# A nanobody against an AB hydrolase-1 domain-containing protein

An exposed β-strand poses a double problem: its backbone needs hydrogen-bond partners, while the side chains around it need a fit in shape and charge. The target, an AB hydrolase-1 domain-containing protein, presents such a strand among nonpolar helix residues and several arginines. All structures and changes in binding described here are computed from modelled interfaces, and none is measured.

Target sequence: MFDGFTLDRIDVGTATLRVRHGGSGPPIVLLHGHPRTHVTWQHVAPALAAEHTVVCPDLRGYGRSSKPPAGDDFSGYGKRAMAGDIVALMARLGHERFAVAGHDRGCYVAMRLALDHPSAVSHLAVLDGVPIGEALARADARFAARW

Starting nanobody: QVQLVESGGGLVQAGGSLRLSCAASGRTSSILAMGWFRQAQGKEREFVATIIIILDKTYYTNSVKGRFTISRDDATNTVYLQMNSLKPEDTAIYYCAATNLVSFDYYNLESLYNYWGQGTQVTVSS

Predicted complex (target, then binder):
Amino acid sequence: MFDGFTLDRIDVGTATLRVRHGGSGPPIVLLHGHPRTHVTWQHVAPALAAEHTVVCPDLRGYGRSSKPPAGDDFSGYGKRAMAGDIVALMARLGHERFAVAGHDRGCYVAMRLALDHPSAVSHLAVLDGVPIGEALARADARFAARW
Amino acid sequence: QVQLVESGGGLVQAGGSLRLSCAASGRTSSILAMGWFRQAQGKEREFVATIIIILDKTYYTNSVKGRFTISRDDATNTVYLQMNSLKPEDTAIYYCAATNLVSFDYYNLESLYNYWGQGTQVTVSS
């Protein structure tokens, strides 16, 4: 499934995230969509891990990550909270600057990251279709070439 | 699949102006940046300008700063290049390009752009 990856739970302050991570090299975080979990990356992440440190969290409220209260305004604040979780997660893993890719609704969190935390994001990618594996293999070659 | 169609090229006197358009169609929701490259006869294709759509952030090659302006219309997925104070050295085929992958350090690299138009000729006479 995620051969050679570690499965952790990491406390980022206001949430605790379940995270699969592995590989070595420039860091990339992969953000799943609704109603998915990090498992959506099960084929892509091992391919990327050959040349990258790959991080696949369950976003807050998804899978086995914690489910904090939503608050009073769900849409804008939800994406900002999720983006803040990812910055804190990557910092706990030793990465101040990283690439981010999103699929489906995960792309909105990825875009929010670039808007709110521009110094933390080196690359932004949006992945939009099936078969995910083949499309991301081509994107991986570009990341490797430009990282 | 994304298709890009350029328009607005032509012949213009030095000092004149031209506005290029690039209309994107197909699966445009994944496009993060659109921009322009140009290729003069006998030269390699070079970066001109790009706009990172979500950030509304523009970048220009030095030789066009202050003369060219890139802009976009969200409603029509169209990007424009307004070219003012044109010089004979601006003569080239202008290509529209788009990408779902952005490097914030290397936004000008041709290899990051997945989708390309057919090009439109711009000729600036003395």
């Amino acid at each position: 499934m995620f051969d050679g990856f570690t499965l952790d739970r990491i406390d980022v302050g206001t949430a605790t995230l379940r995270v699969r991570h592995g590989g070595s090299g420039p860091p990339i975080v992969l953000l799943h969509g609704h109603p998915r979990t990090h498992v959506t990356w099960q084929h892509v992440a091992p391919a990327l891990a050959a040349e990258h440190t790959v991080v696949c969290p369950d976003l807050r409220g998804y899978g086995r990550s914690s489910k904090p209260p939503a608050g009073d305004d769900f849409s804008g604040y939800g994406k900002r909270a999720m983006a803040g979780d990812i910055v804190a997660l990557m910092a706990r893993l030793g990465h101040e600057r990283f690439a981010v890719a999103g699929h489906d609704r995960g792309c909105y969190v990825a875009m929010r990251l670039a808007l709110d935390h521009p110094s933390a994001v080196s690359h932004l990618a949006v992945l939009d279709g099936v078969p995910i594996g083949e499309a991301l293999a081509r994107a991986d070659a570009r990341f490797a070439a430009r990282w | 699949q994304v298709q890009l169609v350029e328009s607005g090229g032509g012949l213009v006197q030095a000092g004149g102006s031209l506005r290029l358009s690039c209309a994107a169609s197909g699966r445009t929701s994944s496009i993060l940046a659109m921009g322009w490259f140009r290729q003069a006869q006998g030269k390699e294709r070079e970066f001109v300008a790009t706009i990172i759509i979500i950030l509304d952030k523009t970048y220009y090659t030095n030789s066009v700063k202050g003369r060219f302006t890139i802009s976009r219309d969200d409603a029509t997925n169209t990007v424009y290049l307004q070219m003012n104070s044109l010089k004979p050295e601006d003569t080239a085929i202008y290509y529209c390009a788009a990408t779902n992958l952005v490097s914030f350090d290397y936004y000008n690299l041709e290899s990051l752009y997945n989708y390309w138009g057919q090009g439109t000729q711009v000729t600036v006479s003395s």

Numbering runs sequentially along each chain, without an antibody scheme. In the starting model, the binder's CDR3 loop pairs with the target's backbone from Ser122 to Val126, while CDR2 rests against the target's Met111 and Leu115. Each variant is compared with the working design, the best so far, and changes always refer to the binder.

1. D105N and N114E alter CDR3, where Asp105 forms a salt bridge with the target's Arg97 and Asn114 has no lasting contact. The variant ranks far worse and is set aside. No reliable binding arrangement emerges. Neutralizing position 105 may cost an important ion pair, but the two changes cannot be separated.

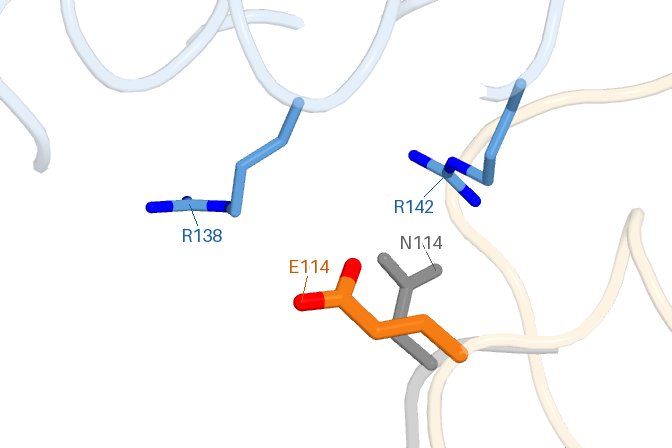
N114E is shown with the target's Arg138 and Arg142; in close-ups the old side chain is gray, the new one orange and target residues blue. In every panel, a dashed line is a polar contact in that particular model; the text goes by what most predictions agree on, which may be fewer bonds.

2. F104N and D105S replace Asp105, the partner of the target's Arg97, and Phe104, which lies against the target's Val121, His123 and Leu124 and bonds backbone to backbone with Ser122. Together they are predicted to be severely damaging, and both are dropped. The model cannot place the binder with confidence, plausibly because nonpolar packing and a charge pair disappear at once.

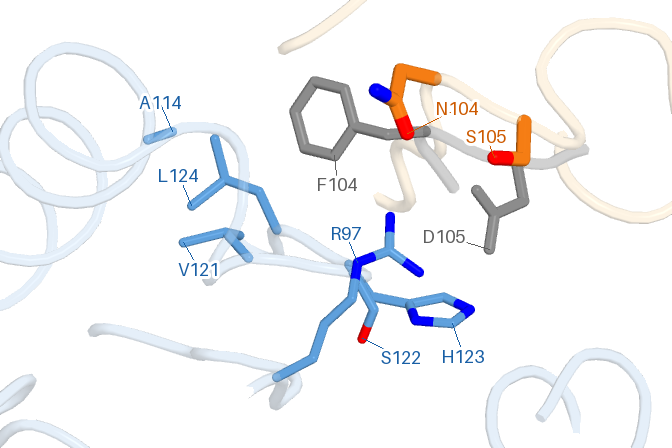
F104N and D105S are laid onto the earlier design's pose, with the target's Arg97 and Val121 to Leu124.

3. F104T shrinks the same aromatic side chain, and S111V replaces a CDR3 serine that grazes the target's Arg142. The variant is expected to be a much weaker binder and is discarded. Its position on the target is uncertain. Since Asp105 remains, suspicion falls on the missing ring, although Val111 may contribute.

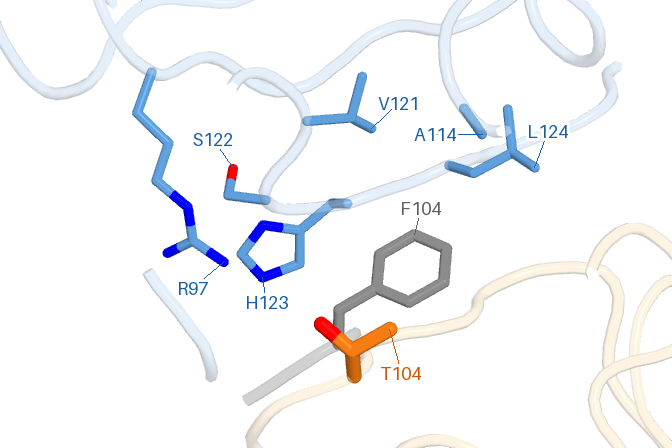
F104T is laid onto the earlier design's pose, with the target's Val121, His123 and Leu124.

4. R27Y, N100T and D105E come together. Arg27 in CDR1 brushes the target's Asp128 and Gly129, Asn100 in CDR3 bonds to the target's Val126 backbone through both main chain and side chain, and Asp105 pairs with Arg97. This combination ranks worse and is not kept. Tyr27 settles against Asp128 and Gly129, bonding to the latter's backbone, and Glu105 preserves the salt bridge. However, Thr100 keeps only the main-chain bond, and Phe104 loses the target's His123. Threonine may be too short to replace the amide.

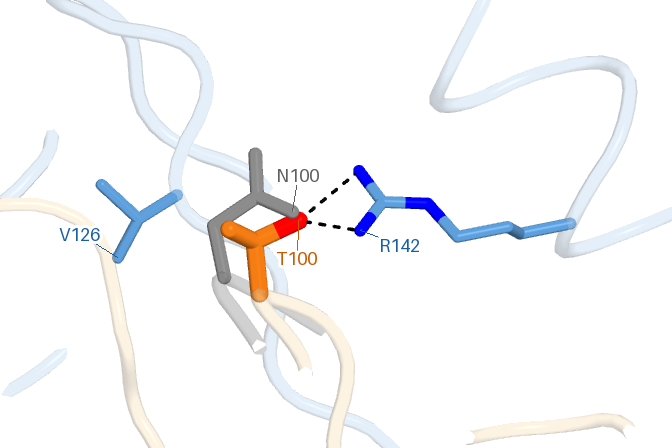
N100T is shown with the target's Val126 and Arg142.

5. S30Y enlarges a CDR1 serine at the fringe of the target's Val126 and Asp128, while F104T again removes the ring from Val121, His123 and Leu124. The pair is computed to be highly unfavorable, so the working design stands. No dependable complex results. Thr104 has now fared badly with different companions, which suggests that a small polar group cannot cover this patch.

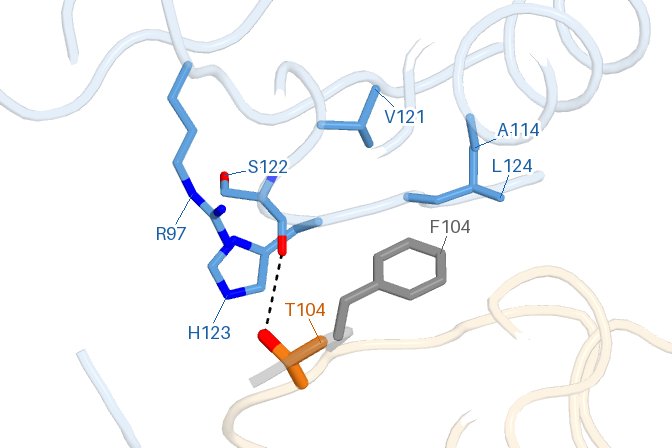
F104T is shown with the target's Val121, Ser122, His123 and Leu124.

6. I54F, S111R and N114E span two loops. Ile54 in CDR2 touches the target's Met111 and Leu115, Ser111 skims the target's Arg142, and Asn114 has no regular partner. The variant is predicted to bind better and becomes the working design. Phe54 extends its packing to the target's Ala114 and Leu124, Arg111 meets Ala145, and Glu114 forms salt bridges with Arg138 and Arg142. The binder's Asn100 also bonds to Arg142, while Phe104 loses His123. Fuller nonpolar coverage and complementary charge are both plausible causes. Glu114's presence here also points to D105N as the likelier problem in variant 1.

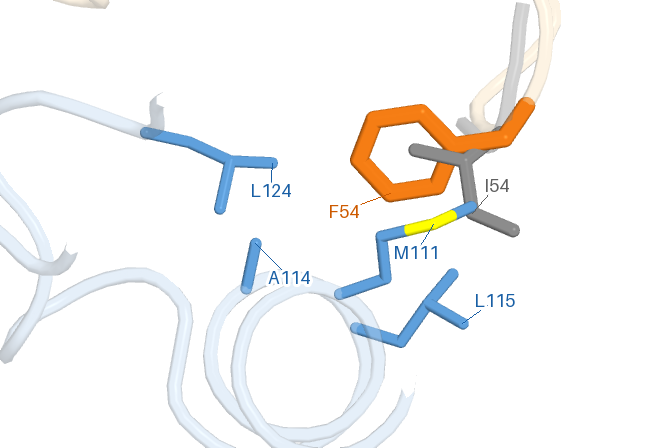
I54F is shown with the target's Met111, Ala114, Leu115 and Leu124.

7. N100E and S103Q alter the paired stretch of CDR3, where Asn100 bonds to the target's Val126 and Arg142, and Ser103 touches and bonds to His123. The result ranks far worse and is abandoned. The model finds no convincing placement. A carboxylate cannot donate a hydrogen bond as an amide does, and glutamine may crowd His123; either could disturb the pairing.

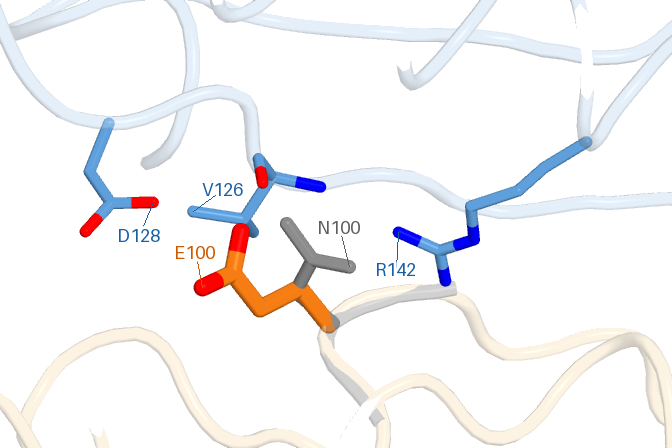
N100E is laid onto the earlier design's pose, with the target's Val126, Asp128 and Arg142.

8. F54W, F104P and R111T replace Phe54 on the target's Met111, Ala114, Leu115 and Leu124, Phe104 on its Ala114, Val121 and Ser122 backbone, and Arg111 on its Ala145. Binding is predicted to be much worse, and none is retained. The complex is poorly defined. Proline removes both the aromatic ring and the backbone NH used in strand pairing, so this variant says little about Trp54 or Thr111.

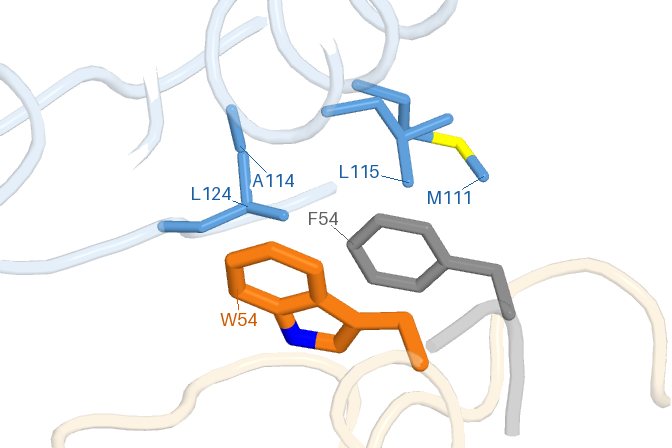
F54W is shown with the target's Met111, Ala114, Leu115 and Leu124.

9. L55M exchanges a CDR2 leucine lying against the target's Leu115, and N108S shortens a CDR3 residue with no persistent contact. The pair is computed to be favorable and enters the working design. Met55 still touches Leu115, Ser108 stays clear of the target, and Ser103 loses its hydrogen bond to the target's His123. These contacts do not explain the gain.

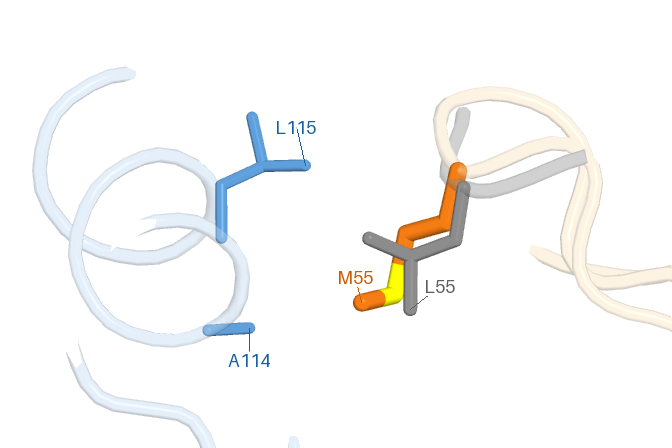
L55M is shown with the target's Ala114 and Leu115.

10. D105W, L109Y and L112W add aromatic bulk to CDR3. Asp105 pairs with the target's Arg97, Leu109 has no stable contact at this stage, and Leu112 only glances off the target's Arg142. A far weaker binder is expected, and the working design is unchanged. No credible arrangement is found. Losing the ion pair again is a reasonable explanation, as is crowding of the loop.

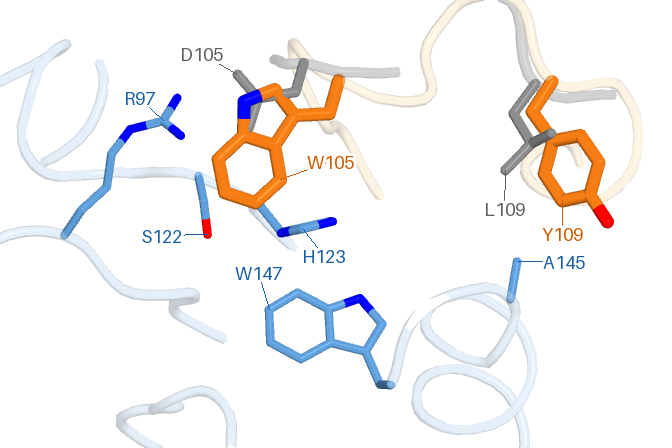
D105W and L109Y are laid onto the earlier design's pose, with the target's Arg97, His123, Ala145 and Trp147.

11. N100Q lengthens the amide that bonds to the target's Val126 and Arg142, while Y106D replaces a CDR3 tyrosine with no consistent partner. The variant ranks better, and both changes are carried forward. Gln100 keeps the Val126 bonds and reaches Arg138 instead of Arg142; Asp106 makes no regular contact. The binder's Ser103 regains its bond to His123 and Phe104 adds packing against Ser122, while Leu101 loses Phe143 and Arg111 loses Ala145. The longer amide may fit better, or the extra negative charge may suit this arginine-rich surface.

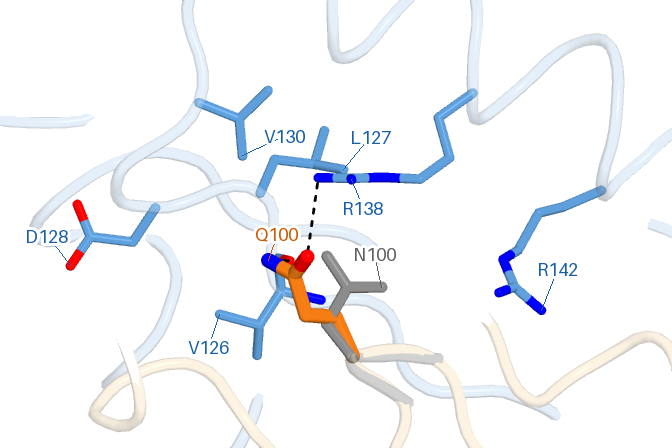
N100Q is shown with the target's Val126, Arg138 and Arg142.

12. S103G and F104G strip away the serine bonded to the target's His123 and the ring that now covers its Ala114 and Val121 to Leu124. The changes are predicted to be very damaging and are rejected. The binder has no well-defined position. Glycine offers little packing and adds flexibility, which probably undermines strand pairing.

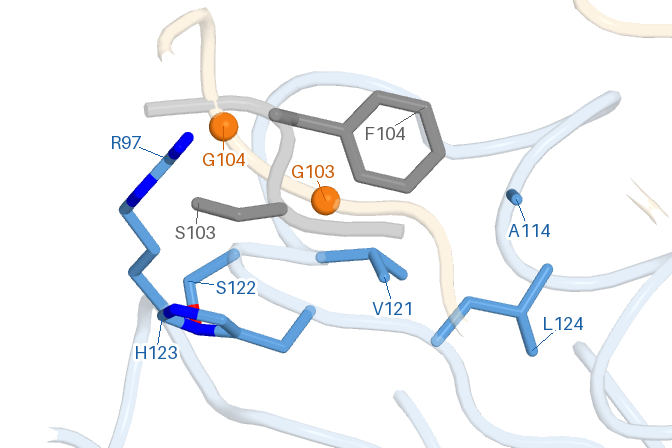
F104G and S103G are laid onto the earlier design's pose, with the target's Ala114 and Val121 to Leu124.

13. Q100V and F104V put valine in place of the amide bonded to the target's Val126 and Arg138 and the ring over its Ala114 and Val121 to Leu124. This variant is predicted to bind worse and goes no further. Both main-chain bonds survive, but Val100 has no side-chain hydrogen bonds, Val104 touches only Val121 and Ser122, and Ser103 parts from His123. Backbone pairing apparently needs side-chain support.

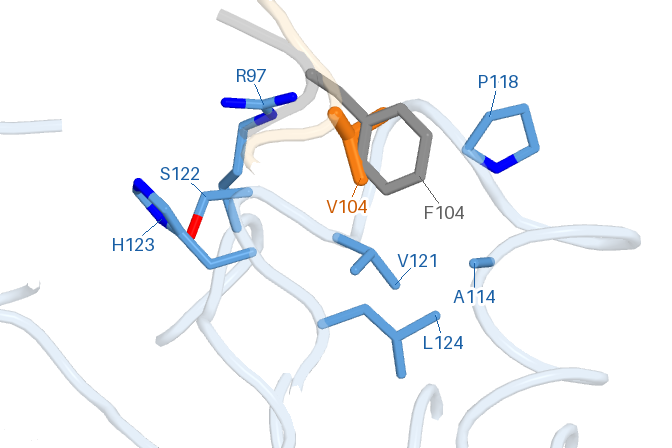
F104V is shown with the target's Ala114 and Val121 to Leu124.

14. F54I restores the original residue over the target's Met111, Ala114, Leu115 and Leu124, and S103Y enlarges the partner of its His123. The combination ranks much worse and is left behind. The model yields no trustworthy complex. Because Ile54 allowed a defined interface at the start, the bulky Tyr103 is the stronger suspect.

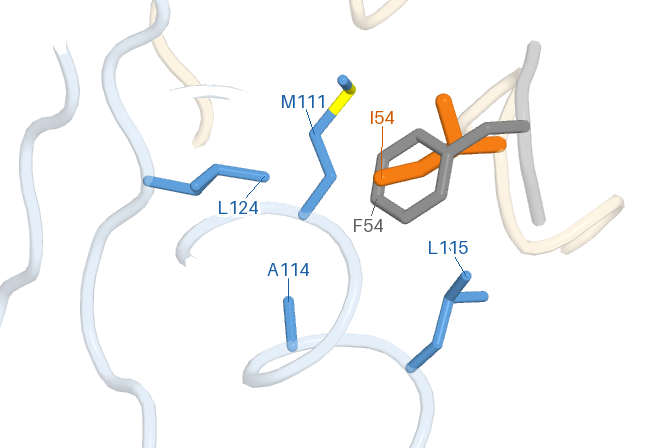
F54I is shown with the target's Met111, Ala114, Leu115 and Leu124.

15. F104L replaces the ring spanning the target's Ala114 and Val121 to Leu124, and L112F enlarges a leucine that now lacks a lasting contact. The pair is computed to be unfavorable and is not adopted. Leu104 keeps the Ser122 backbone bond but packs only against Val121 and Ser122. Phe112 meets the target's His123 and Asp105 touches Ser122, while Ser103 loses its hydrogen bond. Like valine, leucine seems to cover too little of the patch.

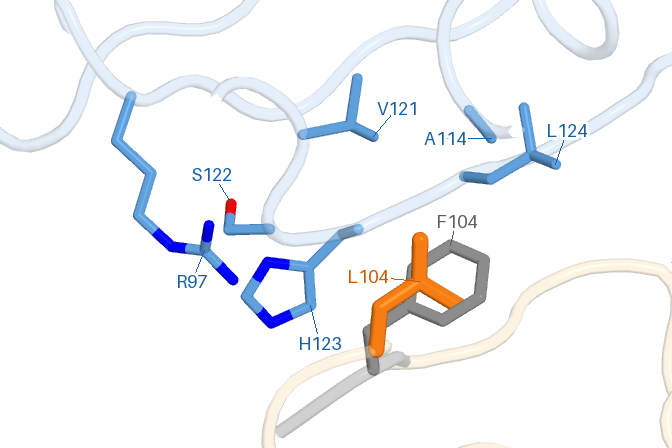
F104L is shown with the target's Ala114 and Val121 to Leu124.

The best design is variant 11, carrying I54F, L55M, N100Q, Y106D, N108S, S111R and N114E. It is predicted to bind far better than the starting nanobody, with moderate confidence in the modelled interface.

Final nanobody: QVQLVESGGGLVQAGGSLRLSCAASGRTSSILAMGWFRQAQGKEREFVATIIIFMDKTYYTNSVKGRFTISRDDATNTVYLQMNSLKPEDTAIYYCAATQLVSFDDYSLERLYEYWGQGTQVTVSS

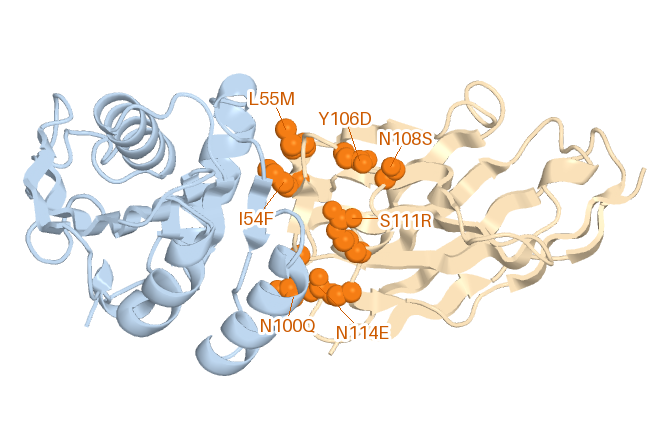
The final complex shows the target in pale blue and the binder in pale orange, with side chains that differ from the start as orange spheres.

The predictions favor a binder that pairs with the target's Ser122, Leu124 and Val126 backbone through CDR3 positions 104, 102 and 100. Side chains support that pairing: an amide at 100, a small hydroxyl at 103 beside His123, and phenylalanine at 104. Nonpolar binder residues at 32, 54 and 55, with phenylalanine at 54 in the best design, cover the target's Met111, Leu115 and Leu124. Acidic residues at binder positions 105 and 114 meet the target's Arg97 and its Arg138 and Arg142, respectively. The binder's Arg111 ends near the like-charged Arg146 of the target, so its value is doubtful.

The predictions argue against replacing Phe104 with anything smaller, neutralizing position 105, losing the amide at 100 or enlarging position 103. Every variant combines several changes, so these preferences remain inferences from recurring patterns.